# Fitting a nanobody to an aromatic and acidic helical surface

This site asks a binder to cover exposed aromatic rings while accommodating the polar and acidic side chains around them, which are costly to bury without partners. It lies on a mostly helical face of the Acb2/Tad1 hairpin domain-containing protein from Tegunavirus. All structures and outcomes here come from prediction, and real binding may differ.

Target sequence: MIEDIKGYKPHTDQKIETVNRIKSLEVELDKLFTEIETELVNEWSIIHAMDESPEADAAFDDNSERYRQVATAKERLKEASMWACRAVFRPTESY

Starting nanobody: QVQLVESGGGLVQAGGSLTLSCVASGRTDSLTIMGWFRQAPGKEREFVAAIAMYSDITNYADSVKGRFTISRDDAKNTVYLQMNSLKPEETAVYYCAASFGGKRRPKRYYQYYWGQGTQVTVSS

Predicted structure:
Amino acid sequence: MIEDIKGYKPHTDQKIETVNRIKSLEVELDKLFTEIETELVNEWSIIHAMDESPEADAAFDDNSERYRQVATAKERLKEASMWACRAVFRPTESY
Amino acid sequence: QVQLVESGGGLVQAGGSLTLSCVASGRTDSLTIMGWFRQAPGKEREFVAAIAMYSDITNYADSVKGRFTISRDDAKNTVYLQMNSLKPEETAVYYCAASFGGKRRPKRYYQYYWGQGTQVTVSS
């Protein structure tokens, strides 16, 4: 489809390449956030195996807050990628 | 302020299957992780499986990998544990557990909950 556009193939290809770079970086950063998330899920499993205590309760609160923080980071990354890709293409274009 | 109710326990022959359910009710909008633990008579409570409520990240005890599957249904605030190829040593009370993300406010409450448990009995 894009290859049929006379004389403008380099510009469209450059926009596609930019979007692909954005998506590739999103994937890489999401992998790192997922590593953090995985550690928090593993930690949760250990904390819940502990006997009840003020220390276990504090660990649960800390784990839950840190989990919410990484989940938020993943959502904001998805949003940032979406807006950046929109900025590369005009409102009437699609990719 | 949150209640966890397990169901689906019962008697099953070795090699059989059961599906456990845990329904969370109350203020569930901040759930972060849910999971399952089990406790056999005279033994310490041990971890079985966990699932992250924002993603599909799961964690399993080595003893159940490949046989048990944890899943969730967000519309029902329900977590399931599919248990296949059950062994007699897996006879235990199974507990649902959940944690919540706290707000950063002056008053902090520990935000984890346990269900009352459901008995699973695996006969030889």
């Amino acid at each position: 489809m894009i290859e049929d556009i006379k004389g403008y193939k380099p510009h469209t290809d450059q926009k596609i390449e930019t979007v692909n770079r954005i998506k590739s970086l999103e994937v890489e950063l999401d992998k790192l956030f997922t590593e953090i998330e995985t550690e928090l899920v593993n930690e949760w499993s250990i904390i819940h195996a502990m006997d009840e205590s003020p220390e276990a309760d504090a660990a649960f609160d800390d784990n839950s807050e840190r989990y919410r923080q990484v989940a938020t980071a993943k959502e904001r990354l998805k949003e940032a990628s979406m807006w950046a890709c929109r900025a590369v293409f005009r409102p009437t274009e699609s990719y | 302020q949150v209640q966890l109710v397990e169901s689906g326990g019962g008697l099953v022959q070795a090699g059989g299957s059961l599906t456990l359910s845990c329904v969370a009710s109350g203020r569930t909008d901040s759930l972060t992780i849910m999971g399952w633990f089990r406790q056999a008579p005279g033994k310490e409570r041990e971890f079985v499986a966990a699932i992250a409520m924002y993603s599909d990240i799961t964690n399993y005890a080595d003893s159940v990998k490949g046989r048990f599957t944890i899943s969730r249904d967000d519309a029902k605030n329900t977590v399931y544990l599919q248990m296949n190829s059950l062994k007699p040593e897996e006879t235990a009370v199974y507990y649902c557990a959940a944690s919540f993300g706290g707000k950063r406010r002056p008053k902090r409450y520990y935000q984890y909950y346990w269900g009352q448990g459901t008995q699973v009995t695996v006969s030889s």

Numbering is sequential along each chain, without an antibody scheme. Initially, binder I33, F37, A50, A97 and S99 surround target W44. CDR2 runs along the same helix and reaches target Y67, while binder Y112 and W114 rest against target H48. Every substitution is in the binder and is judged against the baseline, the best design so far.

## Round 1

G35R, Y110E and Y113F rank far lower. Binder G35 grazes target W44, the two CDR3 tyrosines have no steady partner, and the variant cannot be placed reliably. Arginine may be too large for the space beside the tryptophan.

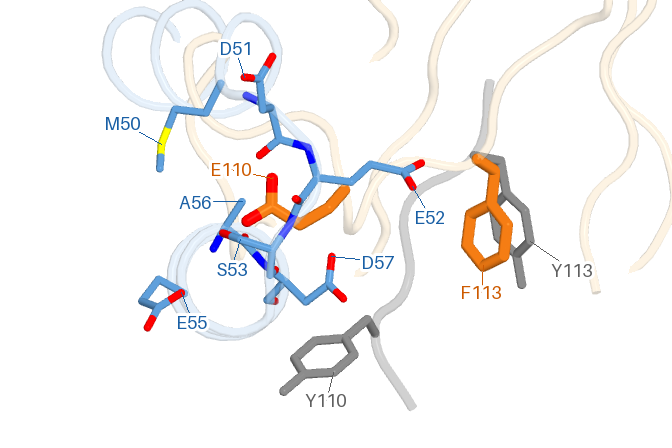
Y110E and Y113F overlaid on the baseline pose near target E52 and D57, with old side chains gray, new ones orange and target residues blue. Throughout, dashed lines are the polar contacts of just the one model drawn; a bond that most other predictions lack is treated as absent in the text.

## Round 2

M34K, I57K and Y110E are predicted to be severely damaging. Binder I57 lies against target E37, T38 and V41, while binder M34 only brushes target W44. No dependable pose emerges, but lysine could disrupt packing at 57 or the nanobody's core, where residue 34 usually points.

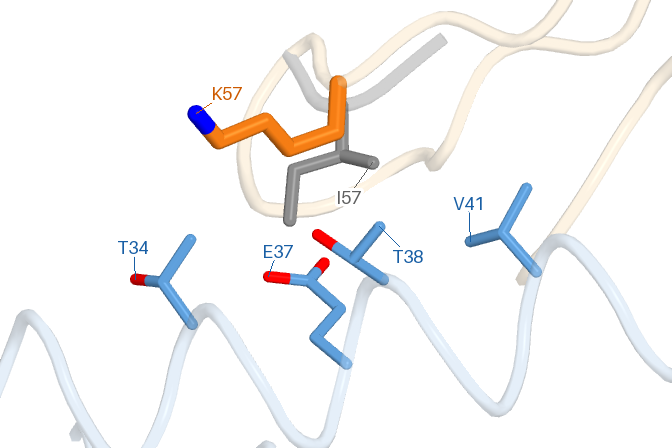
I57K beside target T34, E37, T38 and V41.

## Round 3

With T32S, S99V and G101L, the design ranks worse. Serine preserves the contact with target Y67, and position 101 stays peripheral. Valine meets target W44 and F60 but cannot keep the hydrogen bond to W44, a ring that binder A97 also leaves. These losses may outweigh the added packing.

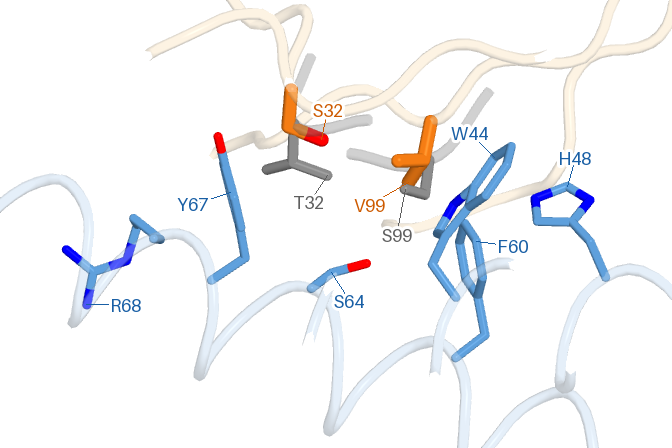
S99V and T32S with target W44, F60 and Y67.

## Round 4

I57M, N59V and Y109G are predicted to be tolerated, with no gain, so the baseline stays. Methionine keeps isoleucine's partners, and glycine removes only a glancing contact with target D61. Valine trades hydrogen bonds to target N42 and S45 for packing against V41, suggesting that those bonds are replaceable.

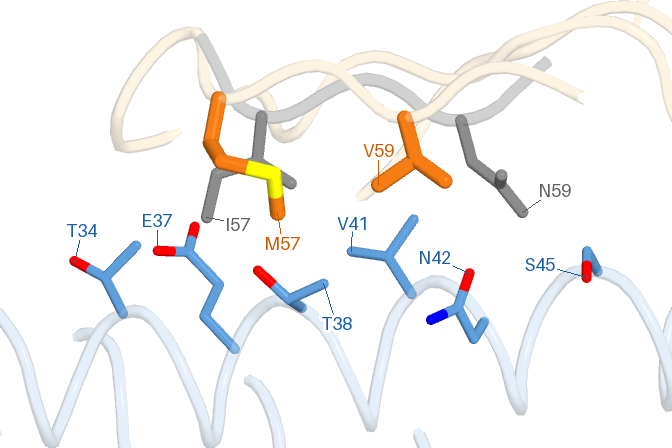
I57M and N59V along target E37, T38, V41, N42 and S45.

## Round 5

The pair S99R and Y110P is computed to be unfavorable. Binder S99 hydrogen-bonds to target W44, whereas binder Y110 has no stable contact. Arginine might crowd the site or proline might distort CDR3; with the variant's placement uncertain, the two cannot be separated.

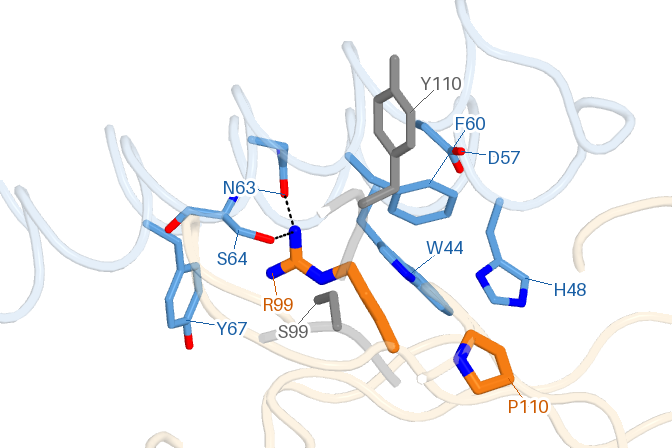
S99R and Y110P with target W44, D57, F60 and Y67.

## Round 6

Y54V, I57W and Y110V rank far worse. The baseline's CDR2 sets Y54 against target Y67 and A71, and I57 against target E37, T38 and V41. Shrinking one while enlarging the other could spoil that fit, though there is no trustworthy pose to check.

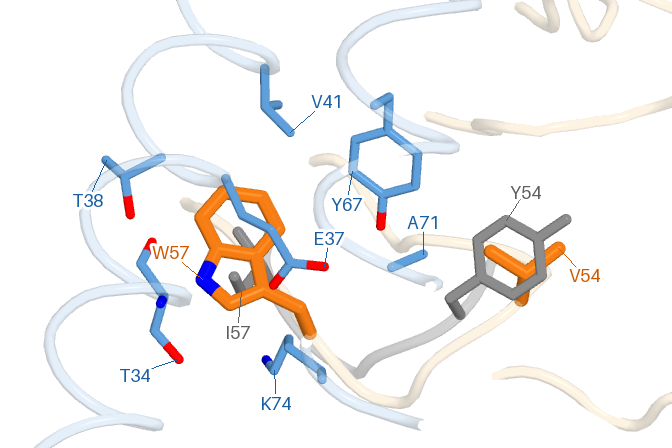
I57W and Y54V near target E37, V41, Y67 and A71.

## Round 7

Combining S55Y, A98L and S99I is computed to be strongly unfavorable. The two serines hydrogen-bond to target E37 and W44, respectively, and the alanine skims target W44 and H48. The variant's position is unresolved, perhaps because bulky groups replace small ones in tight spaces.

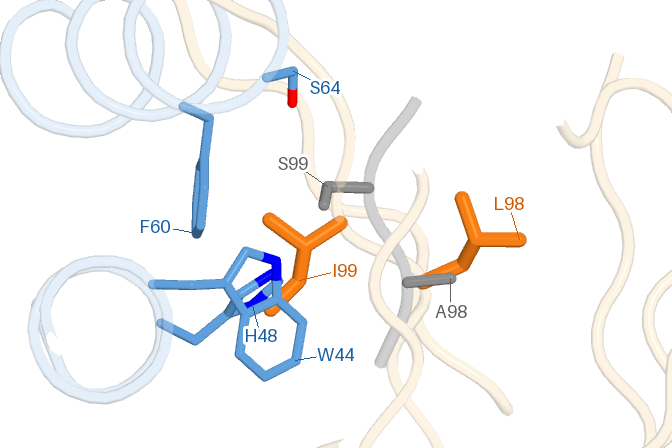
S99I and A98L overlaid on the baseline pose beside target W44, H48 and F60.

## Round 8

T32N with I33G ranks much lower. In CDR1, T32 contacts target Y67, and I33 covers target V41 and W44. No reliable complex is predicted, plausibly because glycine removes that hydrophobic cover and loosens the loop.

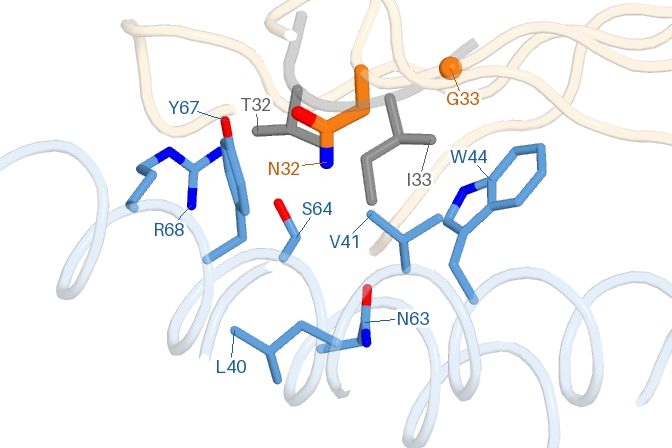
I33G and T32N facing target V41, W44 and Y67.

## Round 9

N59Y, Y110E and Y113L are predicted to be damaging. Tyrosine keeps a hydrogen bond to target N42 but drops the one to S45, and binder I57 leaves target V41. Positions 110 and 113 still lack steady partners, so the contacts offer no clear explanation.

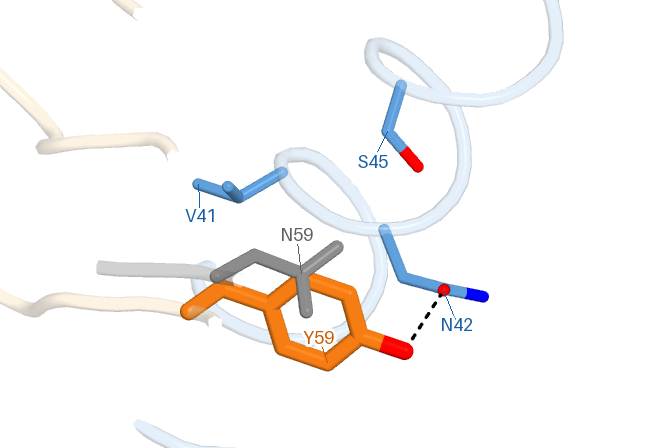
N59Y beside target V41, N42 and S45.

## Round 10

N59T, R108G and Y112D rank about level and are not kept. Threonine retains the bond to target N42, glycine loses a marginal contact with target D61, and aspartate gives up packing against target H48 and F60. A new backbone hydrogen bond from binder G102 to target E65 may compensate.

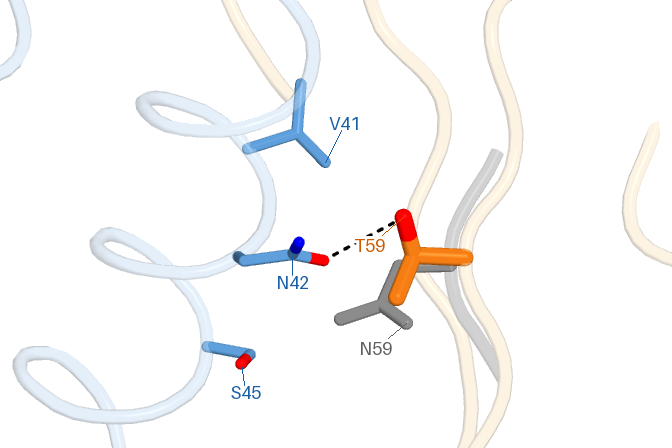
N59T with target V41, N42 and S45.

## Round 11

N59S and Q111R rank higher, and both enter the baseline. Serine keeps just the hydrogen bond to target N42, much as threonine does. Position 111, previously without a partner, now grazes target F60, and binder R108 lies against target R68 despite their like charges. These contacts do not readily explain the gain.

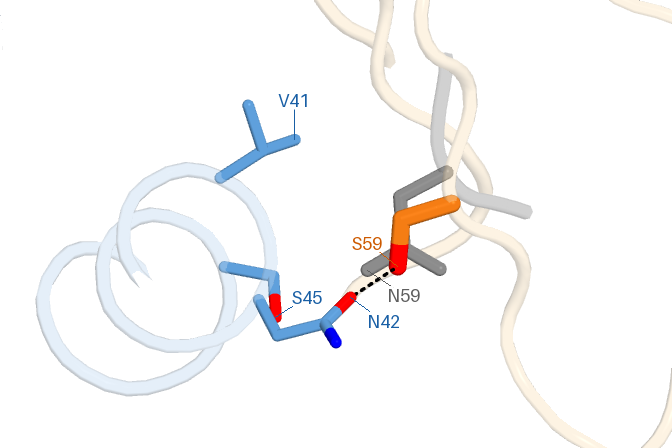
N59S near target V41, N42 and S45.

## Round 12

S59L, S99R and Y109E are predicted to be advantageous and are carried forward. The pose shifts, and leucine exchanges a hydrogen bond for packing against target V41 and N42. Arginine gives up serine's bond to target W44 but stretches across W44, F60 and Y67 and bonds to target S64. Its long chain and flat cationic head generally suit aromatic surroundings.

Binder E109 has no steady partner, while binder R108 gains a salt bridge to target D57. Since arginine can fit at 99, the result in round 5 may reflect the proline or the different surrounding sequence.

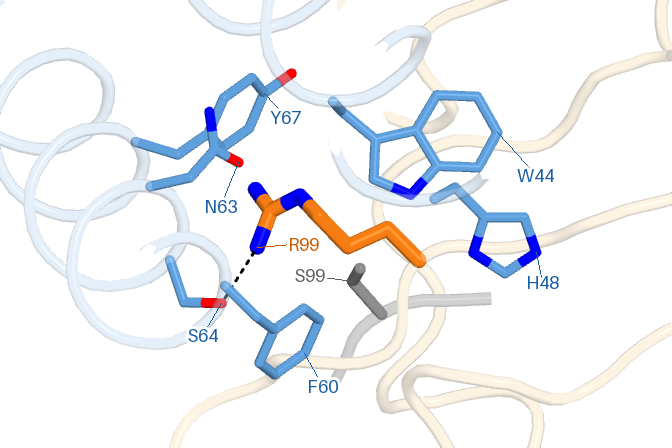
S99R among target W44, F60, S64 and Y67.

## Round 13

I57V and G102Y are computed to be roughly neutral, leaving the baseline unchanged. The shorter valine loses target T34 but keeps E37 and T38, which appears sufficient. Tyrosine adds only a faint contact with target R68.

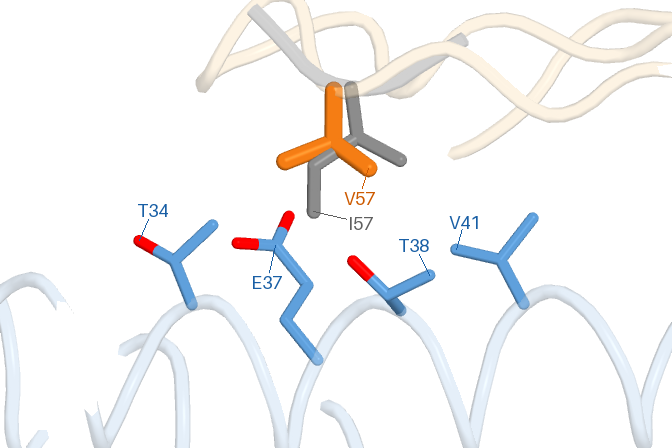
I57V against target T34, E37 and T38.

## Round 14

F100Y plus Y112H ranks lower. Binder Y112 now rests against target E52 and A56 and hydrogen-bonds to the side chain and backbone of target D57. Histidine keeps only the E52 contact, and binder P106 leaves target F60. Position 100 stays marginal, making the loss at 112 the likelier cause.

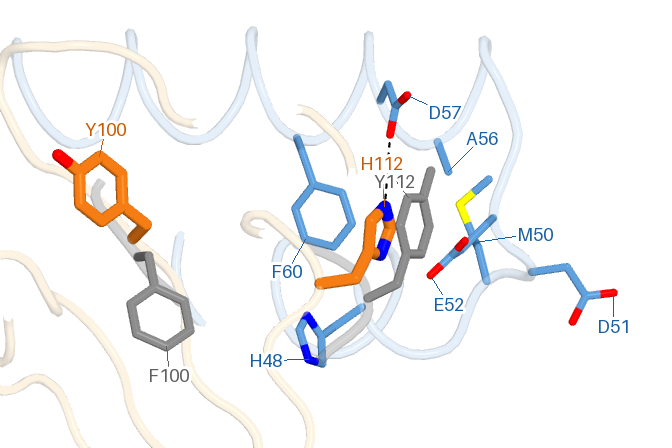
Y112H and F100Y with target E52, A56, D57 and F60.

## Round 15

T32D, I57V and Y112N are computed to be favorable and form the new baseline. Aspartate settles against target Y67, which threonine only brushes, and valine again keeps target E37 and T38. Asparagine leaves tyrosine's partners for target H48 and F60.

Binder R99 loses its bond to target S64 and its contact with Y67, but new hydrogen bonds join the binder's G102 backbone to target R68, and binder R108 to the target's M50 backbone. Given round 13, the gain more likely involves 32 or 112 than 57.

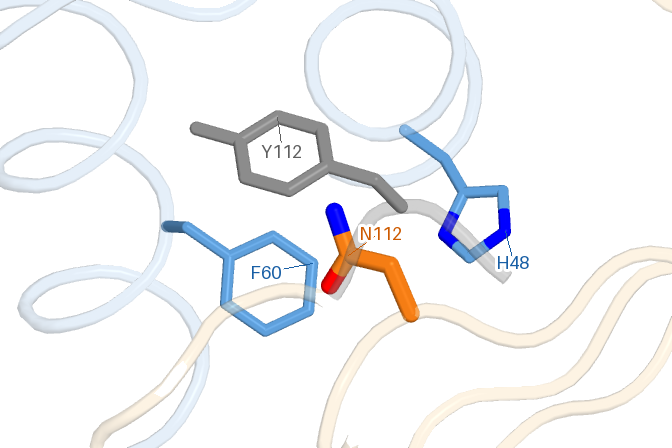
Y112N beside target H48 and F60, with the old binder overlaid on the new pose.

## Round 16

Y54Q, S55R and R111K rank worse. Glutamine loses light contacts with target Y67 and A71, while arginine turns the hydrogen bond to target E37 into a salt bridge. In this baseline, binder R111 bridges target D57 and D61 and lies against F60; lysine pairs with target E52 instead. Arginine's broader head may be better suited to spanning the aspartates.

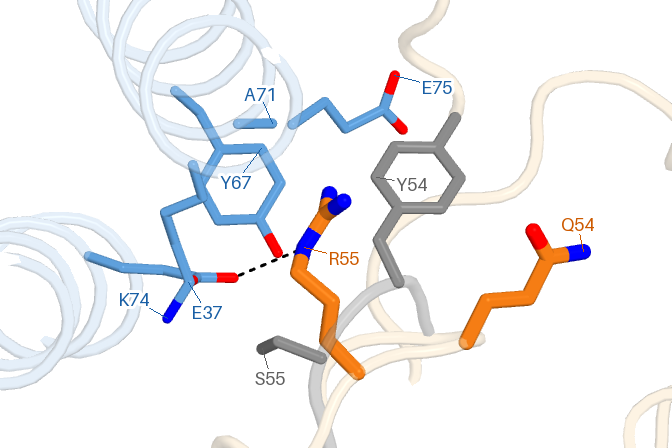
S55R and Y54Q near target E37, Y67 and A71.

## Round 17

Together, I33V, A98L and F100L are predicted to be damaging. Binder I33 reaches target V41, W44 and Y67, whereas valine reaches only W44. Positions 98 and 100 remain marginal, so reduced cover at 33 is a plausible cause, although the bond from binder R108 to target M50 also disappears.

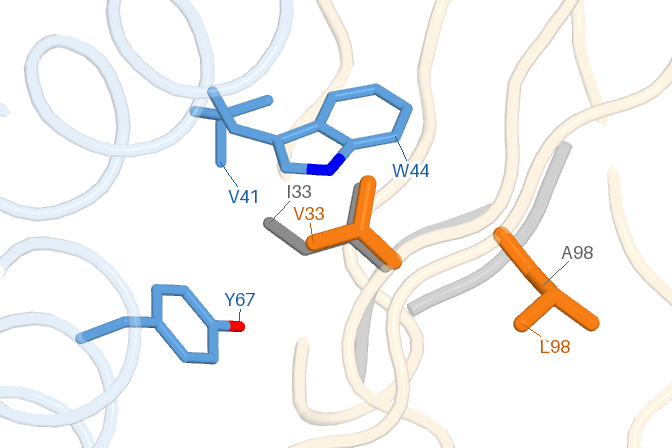
I33V and A98L with target V41, W44 and Y67.

## What the target wants from a binder

The best design comes from round 15 and ranks far higher than the start, with a confidently predicted interface. It carries T32D, I57V, N59L, S99R, Y109E, Q111R and Y112N.

Final sequence: QVQLVESGGGLVQAGGSLTLSCVASGRTDSLDIMGWFRQAPGKEREFVAAIAMYSDVTLYADSVKGRFTISRDDAKNTVYLQMNSLKPEETAVYYCAARFGGKRRPKREYRNYWGQGTQVTVSS

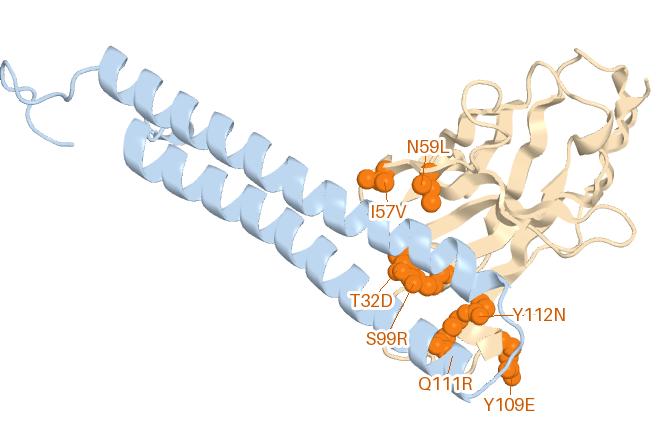
The final complex, with the target pale blue, the binder pale orange and side chains that differ from the start as orange spheres.

The predictions favor hydrophobic cover over target V41, W44 and H48, supplied by binder I33, A50 and A97 and by framework F37 and W114. In CDR2, they favor a small hydrogen-bond donor at 55 for target E37 and a medium aliphatic residue at 57. Position 59 accepts either a small polar or an aliphatic side chain.

In CDR3, the preferred design uses arginine for both packing and polar bonds. Binder R99 lies on target W44 and F60 and bonds to N63, while binder R108 and R111 engage the target's acidic D57 and D61 patch. Compact polar residues at binder 32 and 112 can rest against the target's rings.

The predictions argue against shortening binder I33, crowding position 35, placing lysine or tryptophan at 57, or exchanging R111 for lysine. Every variant that replaces binder Y110 also ranks lower, although that residue has no steady target contact. Because substitutions always come in groups, each of these preferences remains an inference.